# Editing a nanobody against a GreA/GreB domain protein

The target was a transcription elongation factor GreA/GreB C-terminal domain-containing protein from Candidatus Hydrogenedentes.

Target sequence: MSTRQIVVTERDCETLHKRIELLTGGVDEDSWSSVRRLNEELNHATILHGEPVPDDVVTMNSSLILQDTQTHRERLCTLVYPGFLSGAPDHISVLSPLGTALLGSRVGETLVYEKDGGERRAVVVDIVYQPEAEGHAFL

Starting nanobody, numbered sequentially along the chain: DVQLQASGGGSVQAGGSLRLSCVASQNIFSFYAVGWYRQVPGSQRERVALIFGGYTKYAGSVEGRFTISRDNAKNSIYLQMNNLKPEDSAVYYCRANNKEAYWGQGTQVTVSS

A model of the two together, with the target as the first chain:
């Protein structure tokens, strides 16, 4: 089954491939499966080669408000590269099911991802910080 | 839990200015997205202005006219509203969001032609 079509910056795509390359040595099958899923999405992504990034697209290191569609609770979270640890609000690894679903998604889009053996749904309500919009894409 | 109290609403003529204030019961700048939302009867609340860290974001309809600011020492945020238009009439709410969303009580803004 093909993955959805997402929009990803060239820089994020290149950085993700480099990080995936670093992670594959000695990685167990669970990490391998999440890497395979992310690679499939990247392989089908529309890559922005220097074009302006739409300000409603979730990019790496974006901070956003995510709403659970069942409870309607909203939480602030940040999409991050694997291995980044912080005491800040919910950092969501791009290799997690939710993180893979977040990358390249747009404000208002309903996301479907696996959690605890079931299907979950969430909506990106707002992007509160997008590195590209603030001129911080090199971070 | 964070308690928020908004104030500063009122009536003004079109072209006028108002400044809203929101005071929090505790620090709202570490790990919170804080901002102002507004609601017209029968509609959903919409984001007007927001601060997260050092970054600000505005609704397109208010950009260039409204300015959000903060005072960390007073646990407060402000909304300076200039060149007000009748369509800016609404109840304005302040909000702080981390893993949970906390809302202040509304303050009415009415802009007459």
């Amino acid at each position: 089954m093909s993955t959805r079509q997402i929009v990803v910056t060239e820089r994020d795509c290149e950085t993700l491939h480099k990080r995936i390359e670093l992670l594959t040595g000695g990685v167990d099958e669970d990490s391998w499966s999440s890497v395979r899923r992310l690679n499939e999405e990247l392989n089908h992504a529309t890559i922005l080669h220097g074009e302006p990034v739409p300000d409603d697209v979730v990019t790496m290191n974006s901070s956003l408000i995510l709403q659970d569609t069942q409870t309607h609770r909203e939480r602030l979270c940040t999409l991050v590269y694997p291995g980044f640890l912080s005491g800040a609000p919910d950092h969501i690894s791009v290799l997690s099911p939710l993180g893979t679903a977040l990358l390249g998604s747009r404000v208002g889009e309903t996301l479907v991802y696996e959690k605890d053996g079931g299907e979950r749904r969430a909506v990106v309500v707002d992007i509160v910080y997008q590195p590209e919009a603030e001129g911080h894409a090199f971070l | 839990d964070v308690q928020l109290q908004a104030s500063g609403g009122g009536s003004v003529q079109a072209g006028g200015s108002l400044r809203l204030s929101c005071v929090a019961s505790q620090n709202i700048f570490s790990f919170y997205a804080v901002g102002w939302y507004r609601q017209v009867p029968g509609s959903q609340r919409e984001r007007v202005a927001l601060i997260f860290g050092g970054y600000t974001k505005y609704a397109g309809s208010v950009e260039g006219r409204f300015t959000i600011s903060r005072d960390n020492a007073k646990n407060s945020i402000y909304l300076q509203m200039n060149n007000l238009k009748p369509e800016d009439s609404a109840v304005y709410y302040c909000r702080a969001n981390n893993k949970e969303a906390y809302w202040g009580q509304g303050t009415q803004v009415t802009v007459s032609s």

Every structure and every change in binding described here was computed, not measured.

## CDR1 and its neighbours

Step 1 made F31I+A101V in the nanobody. F31 lay against the target's A88 and P89, while A101 only grazed target E74. The variant was predicted to show far weaker binding than the parent, the best design so far and at this point the starting sequence. No reliable pose emerged. Isoleucine may have missed the flat face that an aromatic ring offers a proline, though A101V could also have contributed.

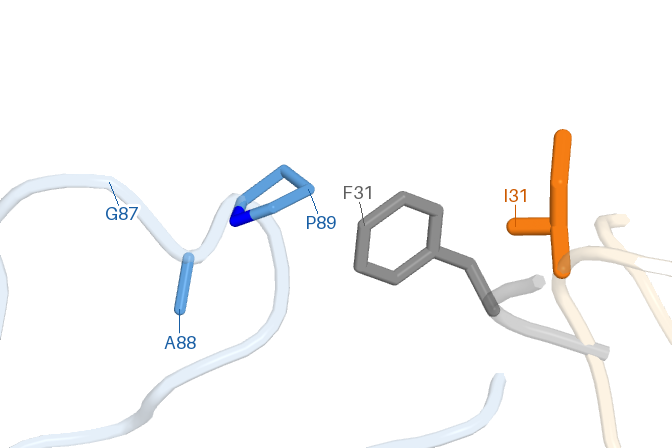
F31I beside target G87, A88 and P89, with the old side chain in gray, the new one in orange and target residues in blue. Only one of the repeated predictions is pictured each time, with dashes for its possible hydrogen bonds; the discussion ignores those that don't recur across predictions.

Step 2 combined F31Y+Y32L+F52M. Besides the F31 contact, this involved Y32, which brushed target L76, and F52 in CDR2, which rested on target S63, L76, V128 and Y129. Modelled with the target, the variant seemed a much weaker binder, and its placement was uncertain. Flexible methionine may have filled the F52 site less well than a rigid ring, but the three edits could not be separated.

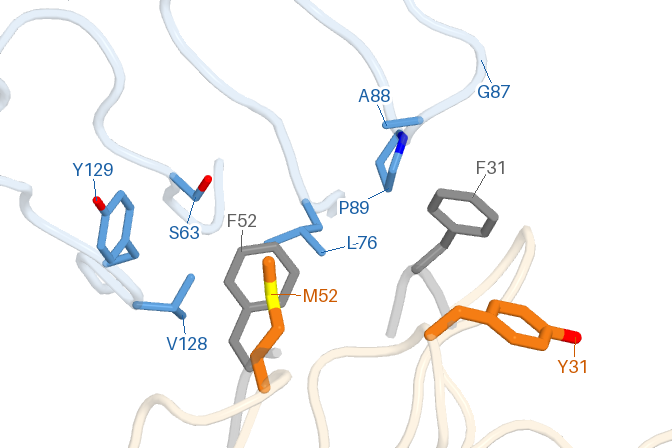
F52M and F31Y, overlaid on the parent's pose, near target L76, P89, V128 and Y129.

Step 3 tried F31S+F52T+E100F, replacing the same two phenylalanines and a glutamate that formed a salt bridge with target R73. Incorporating these edits was expected to reduce affinity sharply. The model could not settle on a complex. Two large nonpolar side chains had become small polar ones and a charge pair was gone, any of which might have been costly.

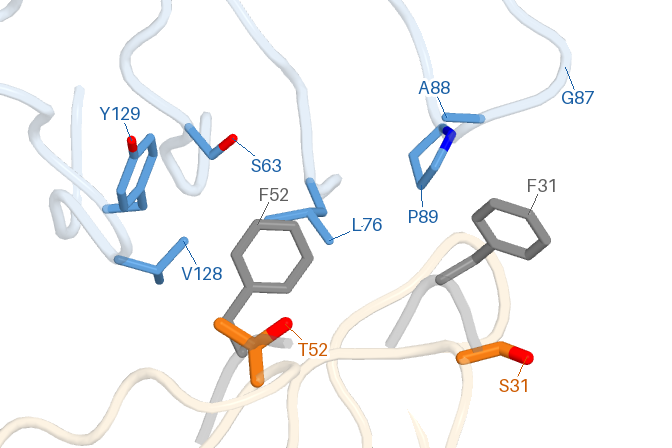
F52T and F31S, superimposed on the parent's pose, with target S63, L76, P89 and V128.

Step 4 was F31L+L50V+F52L. L50 sat against target V128, which it shared with F52, and F31 covered target A88 and P89. Under these edits, the computed interaction was strongly disfavoured, with no dependable pose. All three replacements were hydrophobic but smaller, suggesting that nonpolar character was not enough without the size and shape to match.

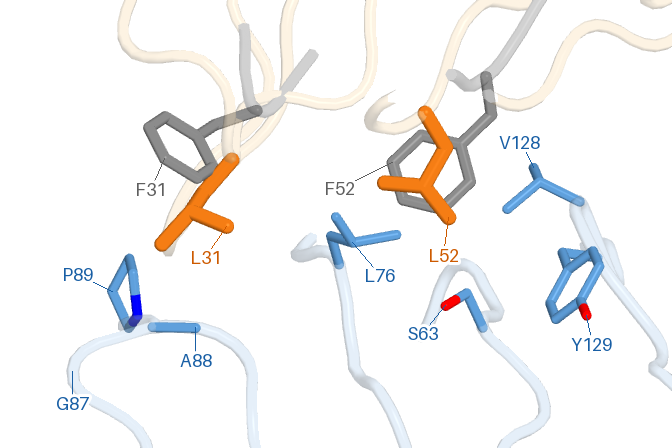
F52L and F31L among target L76, A88, P89, V128 and Y129.

Step 5 paired F31V with A33S, changing the ring on target P89 and the small methyl group that touched target L76. The complex was predicted to bind far less tightly than the parent's, and its geometry was unresolved. Valine had less reach than phenylalanine, and serine brought a hydroxyl next to a leucine. Either could have loosened the fit.

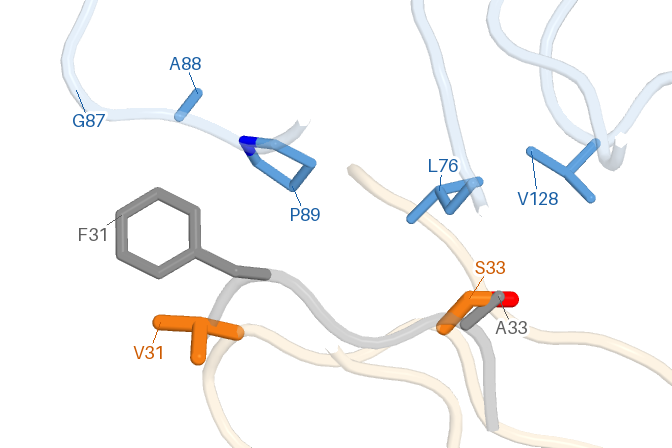
A33S and F31V, laid onto the parent's pose, near target L76, A88, P89 and V128.

## CDR2 and CDR1 at the target's strands and loop

Step 6 made F52P alone, at the residue spanning target S63, L76, V128 and Y129. The model suggested that this left affinity much lower than before, and it gave no trustworthy pose. Proline could not cover the same surface and may also have distorted the CDR2 backbone.

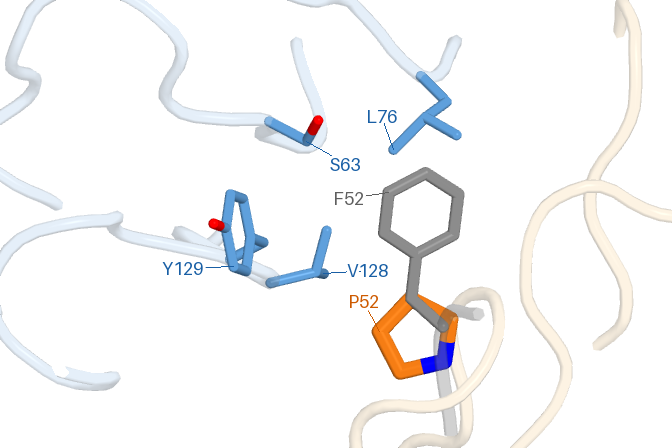
F52P facing target S63, L76, V128 and Y129.

Step 7 introduced K57L. The lysine formed a salt bridge with target D126 and a hydrogen bond to the backbone of target I127. The variant was expected to show much weaker binding than the parent. No convincing complex was found. Leucine could make neither polar interaction, so this strand edge probably needed a charged or hydrogen-bonding partner.

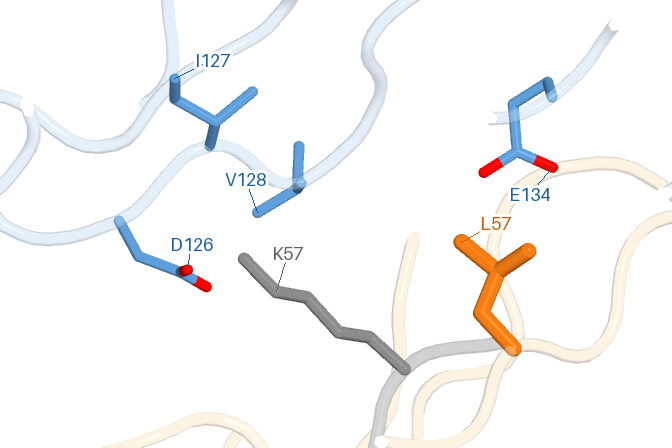
K57L near target D126, I127, V128 and E134.

Step 8 tested F31R, a single edit at the ring lying on target A88 and P89. In the modelled complex, the variant appeared to be a far weaker binder, with no well-defined position. A flexible, charged side chain presumably suited this small nonpolar patch poorly. Every variant lacking F31 had fared badly, but only this one isolated the position.

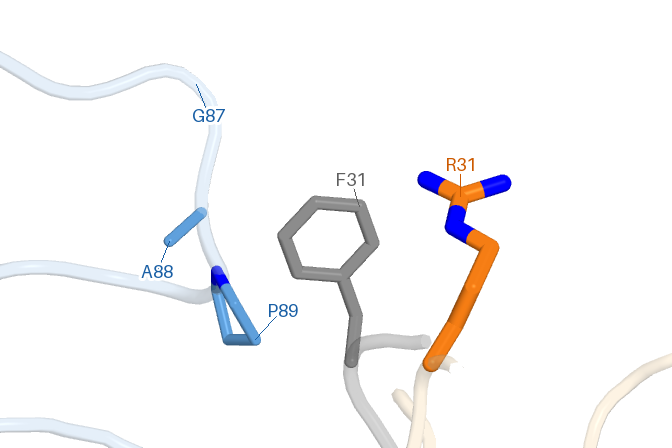
F31R, overlaid on the parent's pose, beside target G87, A88 and P89.

## CDR2 and CDR3 across the target's face

Step 9 made F52Y+K99L. F52 covered the patch around target L76 and V128, and K99 in CDR3 leaned on target D90. Incorporating the pair was predicted to boost affinity, and the variant became the parent. Y52 kept all four of the ring's packing partners and added a hydrogen bond to target S63. L99 touched target P89 as well as D90. The lysine had formed no salt bridge with D90, so giving up its charge probably cost little. Either edit, or both, could have produced the gain.

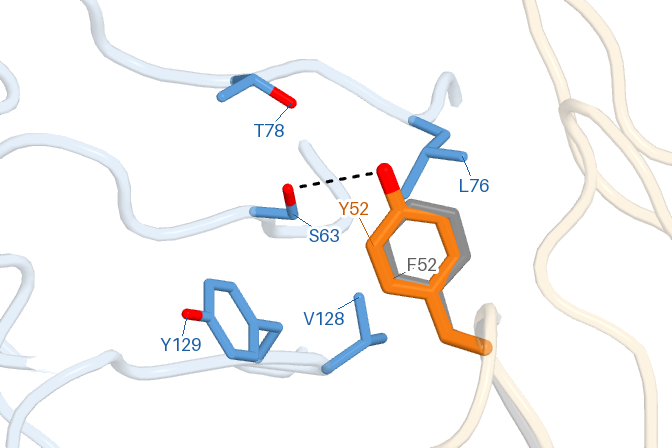
F52Y with target S63, L76, T78, V128 and Y129.

Step 10 combined V34A+Y55T+N98Y. V34 had no steady contact with the target. Y55 lay against target Y129, E134 and H136, hydrogen-bonding to the last, and N98 made a backbone-to-backbone hydrogen bond with target L76. Under these edits, the predicted interaction was favoured, and all three were carried forward.

Y98 kept the backbone bond, packed against target L76 and D90, and hydrogen-bonded to D90. T55 touched only target E134, and A34 still had no steady partner. Elsewhere, the binder's N97 gained contact with target I65, while A33 lost its packing on target L76 and K57 its salt bridge to target D126. The new tyrosine contacts plausibly outweighed the losses, although N98Y was never tested alone.

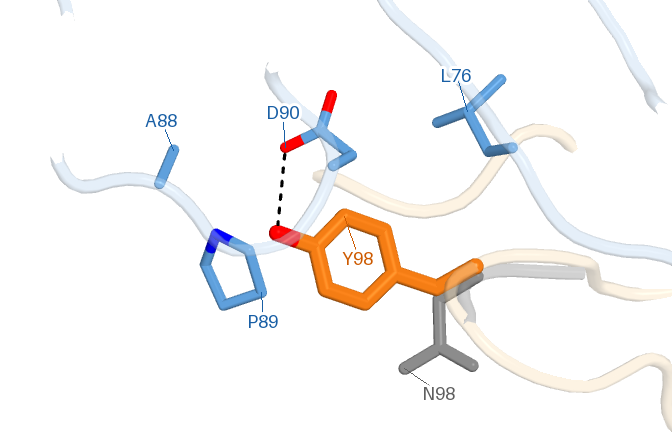
N98Y beside target L76, A88, P89 and D90.

Step 11 made L99Q, replacing the leucine that rested on target P89 and D90. The complex was computed to bind far less tightly than the parent's, and no credible pose remained. Glutamine was similar in size but ended in a polar amide. Its result suggested that this spot rewarded nonpolar bulk, which leucine supplied and the original lysine's long carbon stem may have partly supplied.

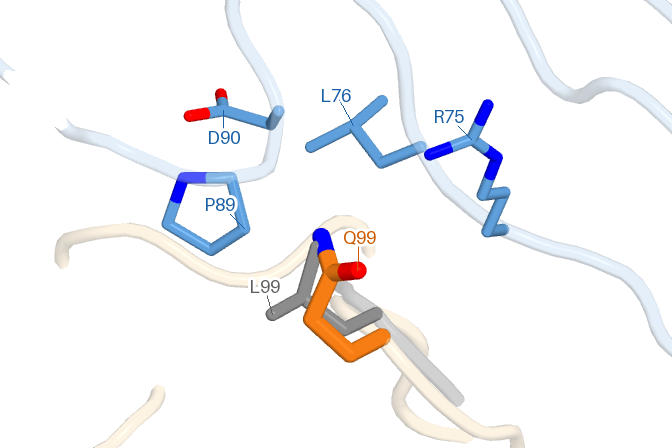
L99Q near target R75, L76, P89 and D90.

Step 12 tried L50D+L99R, changing the leucine on target V128 and the one on target P89 and D90. The model put affinity much lower than before and could not place the nanobody with confidence. Aspartate would have brought a negative charge against a valine, near the acidic target D126. Arginine might in principle have paired with D90, but any such benefit did not rescue the combination.

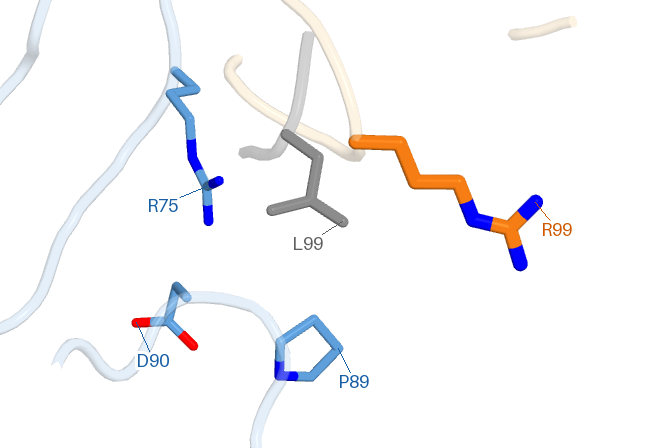
L99R, superimposed on the parent's pose, with target R75, P89 and D90.

Step 13 was Y52F+L99S. Y52 packed on the target's strands and hydrogen-bonded to its S63, while L99 met its P89 and D90. The variant was predicted to show far weaker binding than the parent, and its pose was indeterminate. Since the starting design had formed a complex with F52, the small polar serine was a reasonable suspect, though losing the tyrosine hydroxyl may have added to the damage.

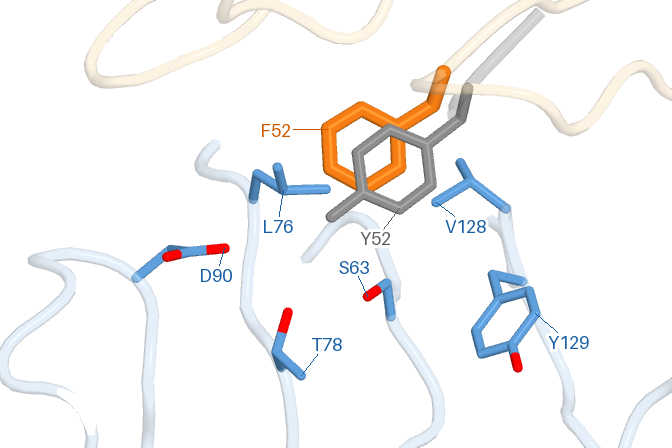
Y52F among target S63, L76, T78, V128 and Y129.

Step 14 made A33L+L50G+Y98S. A33 now only skimmed target L76 and V128, L50 lay on V128, and Y98 bridged target L76 and D90. Modelled with the target, the variant looked a much weaker binder and found no reliable orientation. Glycine and serine removed two substantial packing side chains, and leucine may have crowded the alanine's space. Their shares of the loss were unknown.

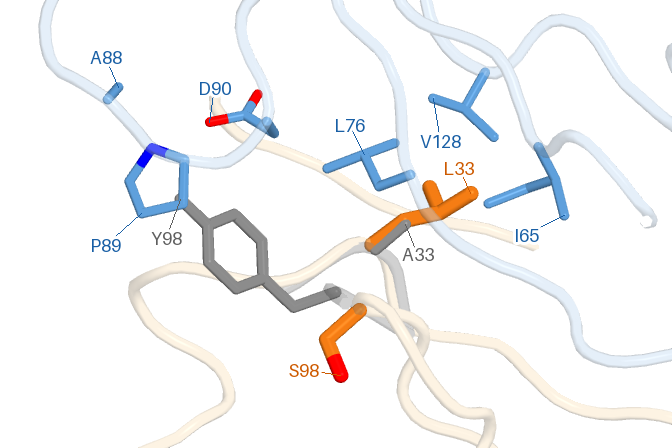
Y98S and A33L, laid onto the parent's pose, near target I65, L76, D90 and V128.

## CDR3 and the surface around target L76

Step 15 introduced N97V. The asparagine touched target I65 and hydrogen-bonded to the backbone of target E74. Incorporating valine was predicted to raise affinity greatly, and this variant became the parent. V97 gave up the hydrogen bond and packed against target I65 and R75. The binder's K57 regained its salt bridge with target D126, while E100 lost its own with target R73. A nonpolar side chain probably matched the isoleucine and the arginine's carbon stem better than an amide, which is costly to strip of water.

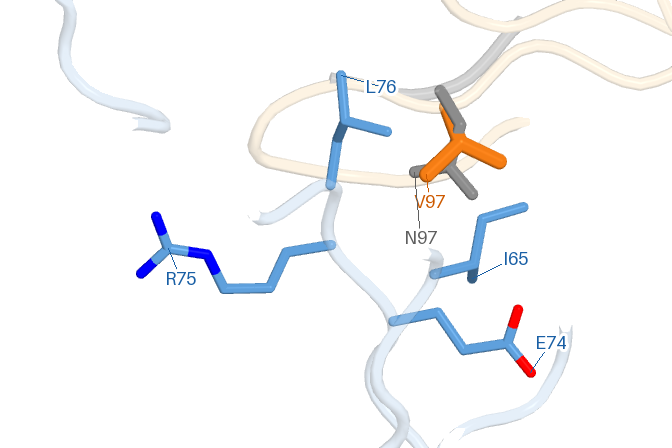
N97V with target I65, E74, R75 and L76.

Step 16 made V97I, adding one carbon to the side chain lying on target I65 and R75. Under this edit, the computed interaction was essentially unaffected, and the parent kept valine. I97 had the same partners, while the binder's A33 lost a contact it had with target V128. The site seemed to accept either branched hydrophobic residue, with no reward for extra bulk.

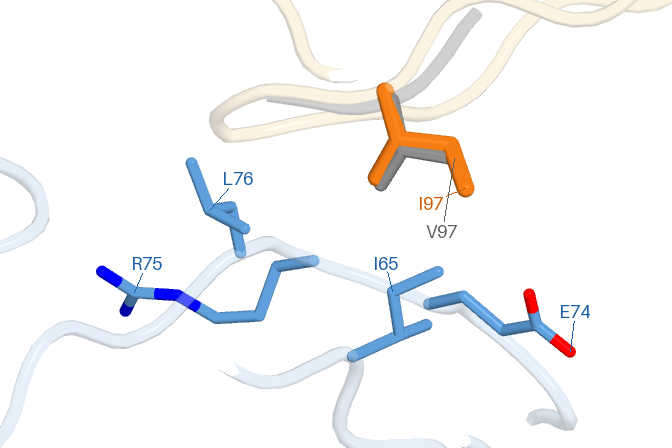
V97I beside target I65, E74, R75 and L76.

Step 17 paired Y52A with L99I. In this parent, Y52 packed on target S63, L76, V128 and Y129 without the earlier hydrogen bond, and L99 rested on target P89 and D90. The complex was predicted to bind far less tightly than the parent's. A52 reached only V128 and I99 only P89, although the binder's Y98 picked up a contact with P89. Removing the ring was the likelier cause, given how much surface it had covered, but the altered branching at position 99 may also have mattered.

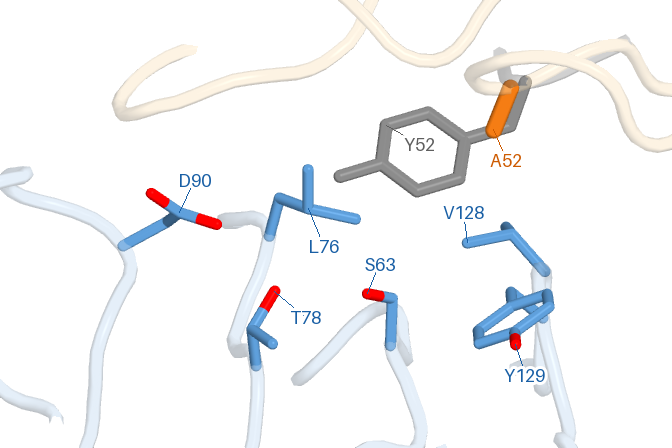
Y52A facing target S63, L76, V128 and Y129.

Step 18 tested L99S on its own, again at the leucine on target P89 and D90. The model suggested that this left affinity lower than before, and the edit was not kept. S99 lost both partners and merely grazed target E74 and R75, while the binder's A33 regained contact with target L76. Serine was probably too short and polar to cover the loop. The drop was milder than in step 13, but that variant had a different parent and also carried Y52F.

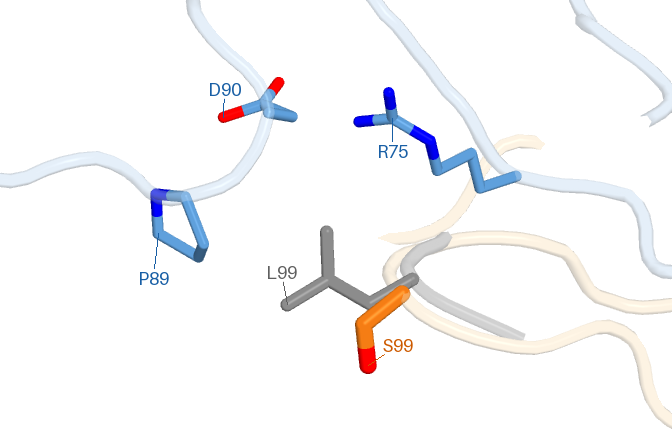
L99S near target R75, P89 and D90.

## The interface as a whole

The best design overall came from step 15 and carried V34A+F52Y+Y55T+N97V+N98Y+K99L. It had a confidently modelled interface and was predicted to bind far more strongly than the starting nanobody.

Final sequence: DVQLQASGGGSVQAGGSLRLSCVASQNIFSFYAAGWYRQVPGSQRERVALIYGGTTKYAGSVEGRFTISRDNAKNSIYLQMNNLKPEDSAVYYCRAVYLEAYWGQGTQVTVSS

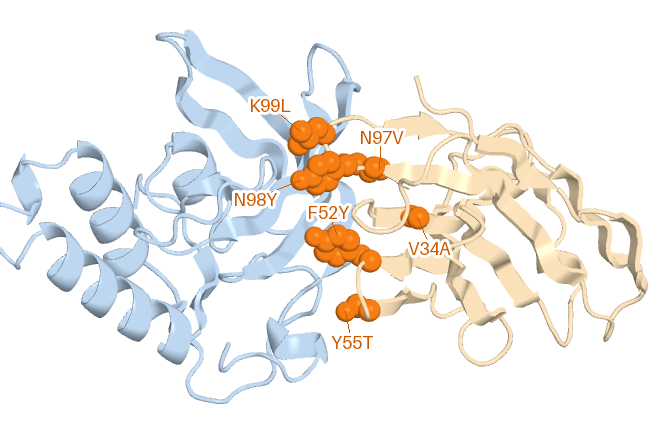
The whole final complex, with the target in pale blue, the nanobody in pale orange and side chains that differ from the start as orange spheres.

The predictions favoured a binder that covered the target's exposed nonpolar strand residues. That meant an aromatic ring at binder position 52 over target S63, L76, V128 and Y129, with L50 and A33 beside it on V128. In CDR3, they favoured valine or isoleucine at 97 against target I65 and R75, the clearest gain from a single edit. The best design also had tyrosine at 98, linking target L76 to D90, and leucine at 99 on target P89 and D90.

Around this core, the modelled interface paired positive side chains with the target's acids: binder R47 and K57 with D126, and binder R95 with E74. Of these, only K57 was tested, and the predictions favoured keeping it. The binder's Y55 contacts with target Y129 and H136, and its E100 salt bridge, appeared dispensable.

The predictions argued against proline at binder position 52, leucine at 57, arginine at 31, and glutamine or serine at 99. Variants with other non-aromatic residues at 52, or without L50, also fared badly, though always with additional edits. Keeping F31 looked prudent from the early steps, even though it was not among the final design's main contacts.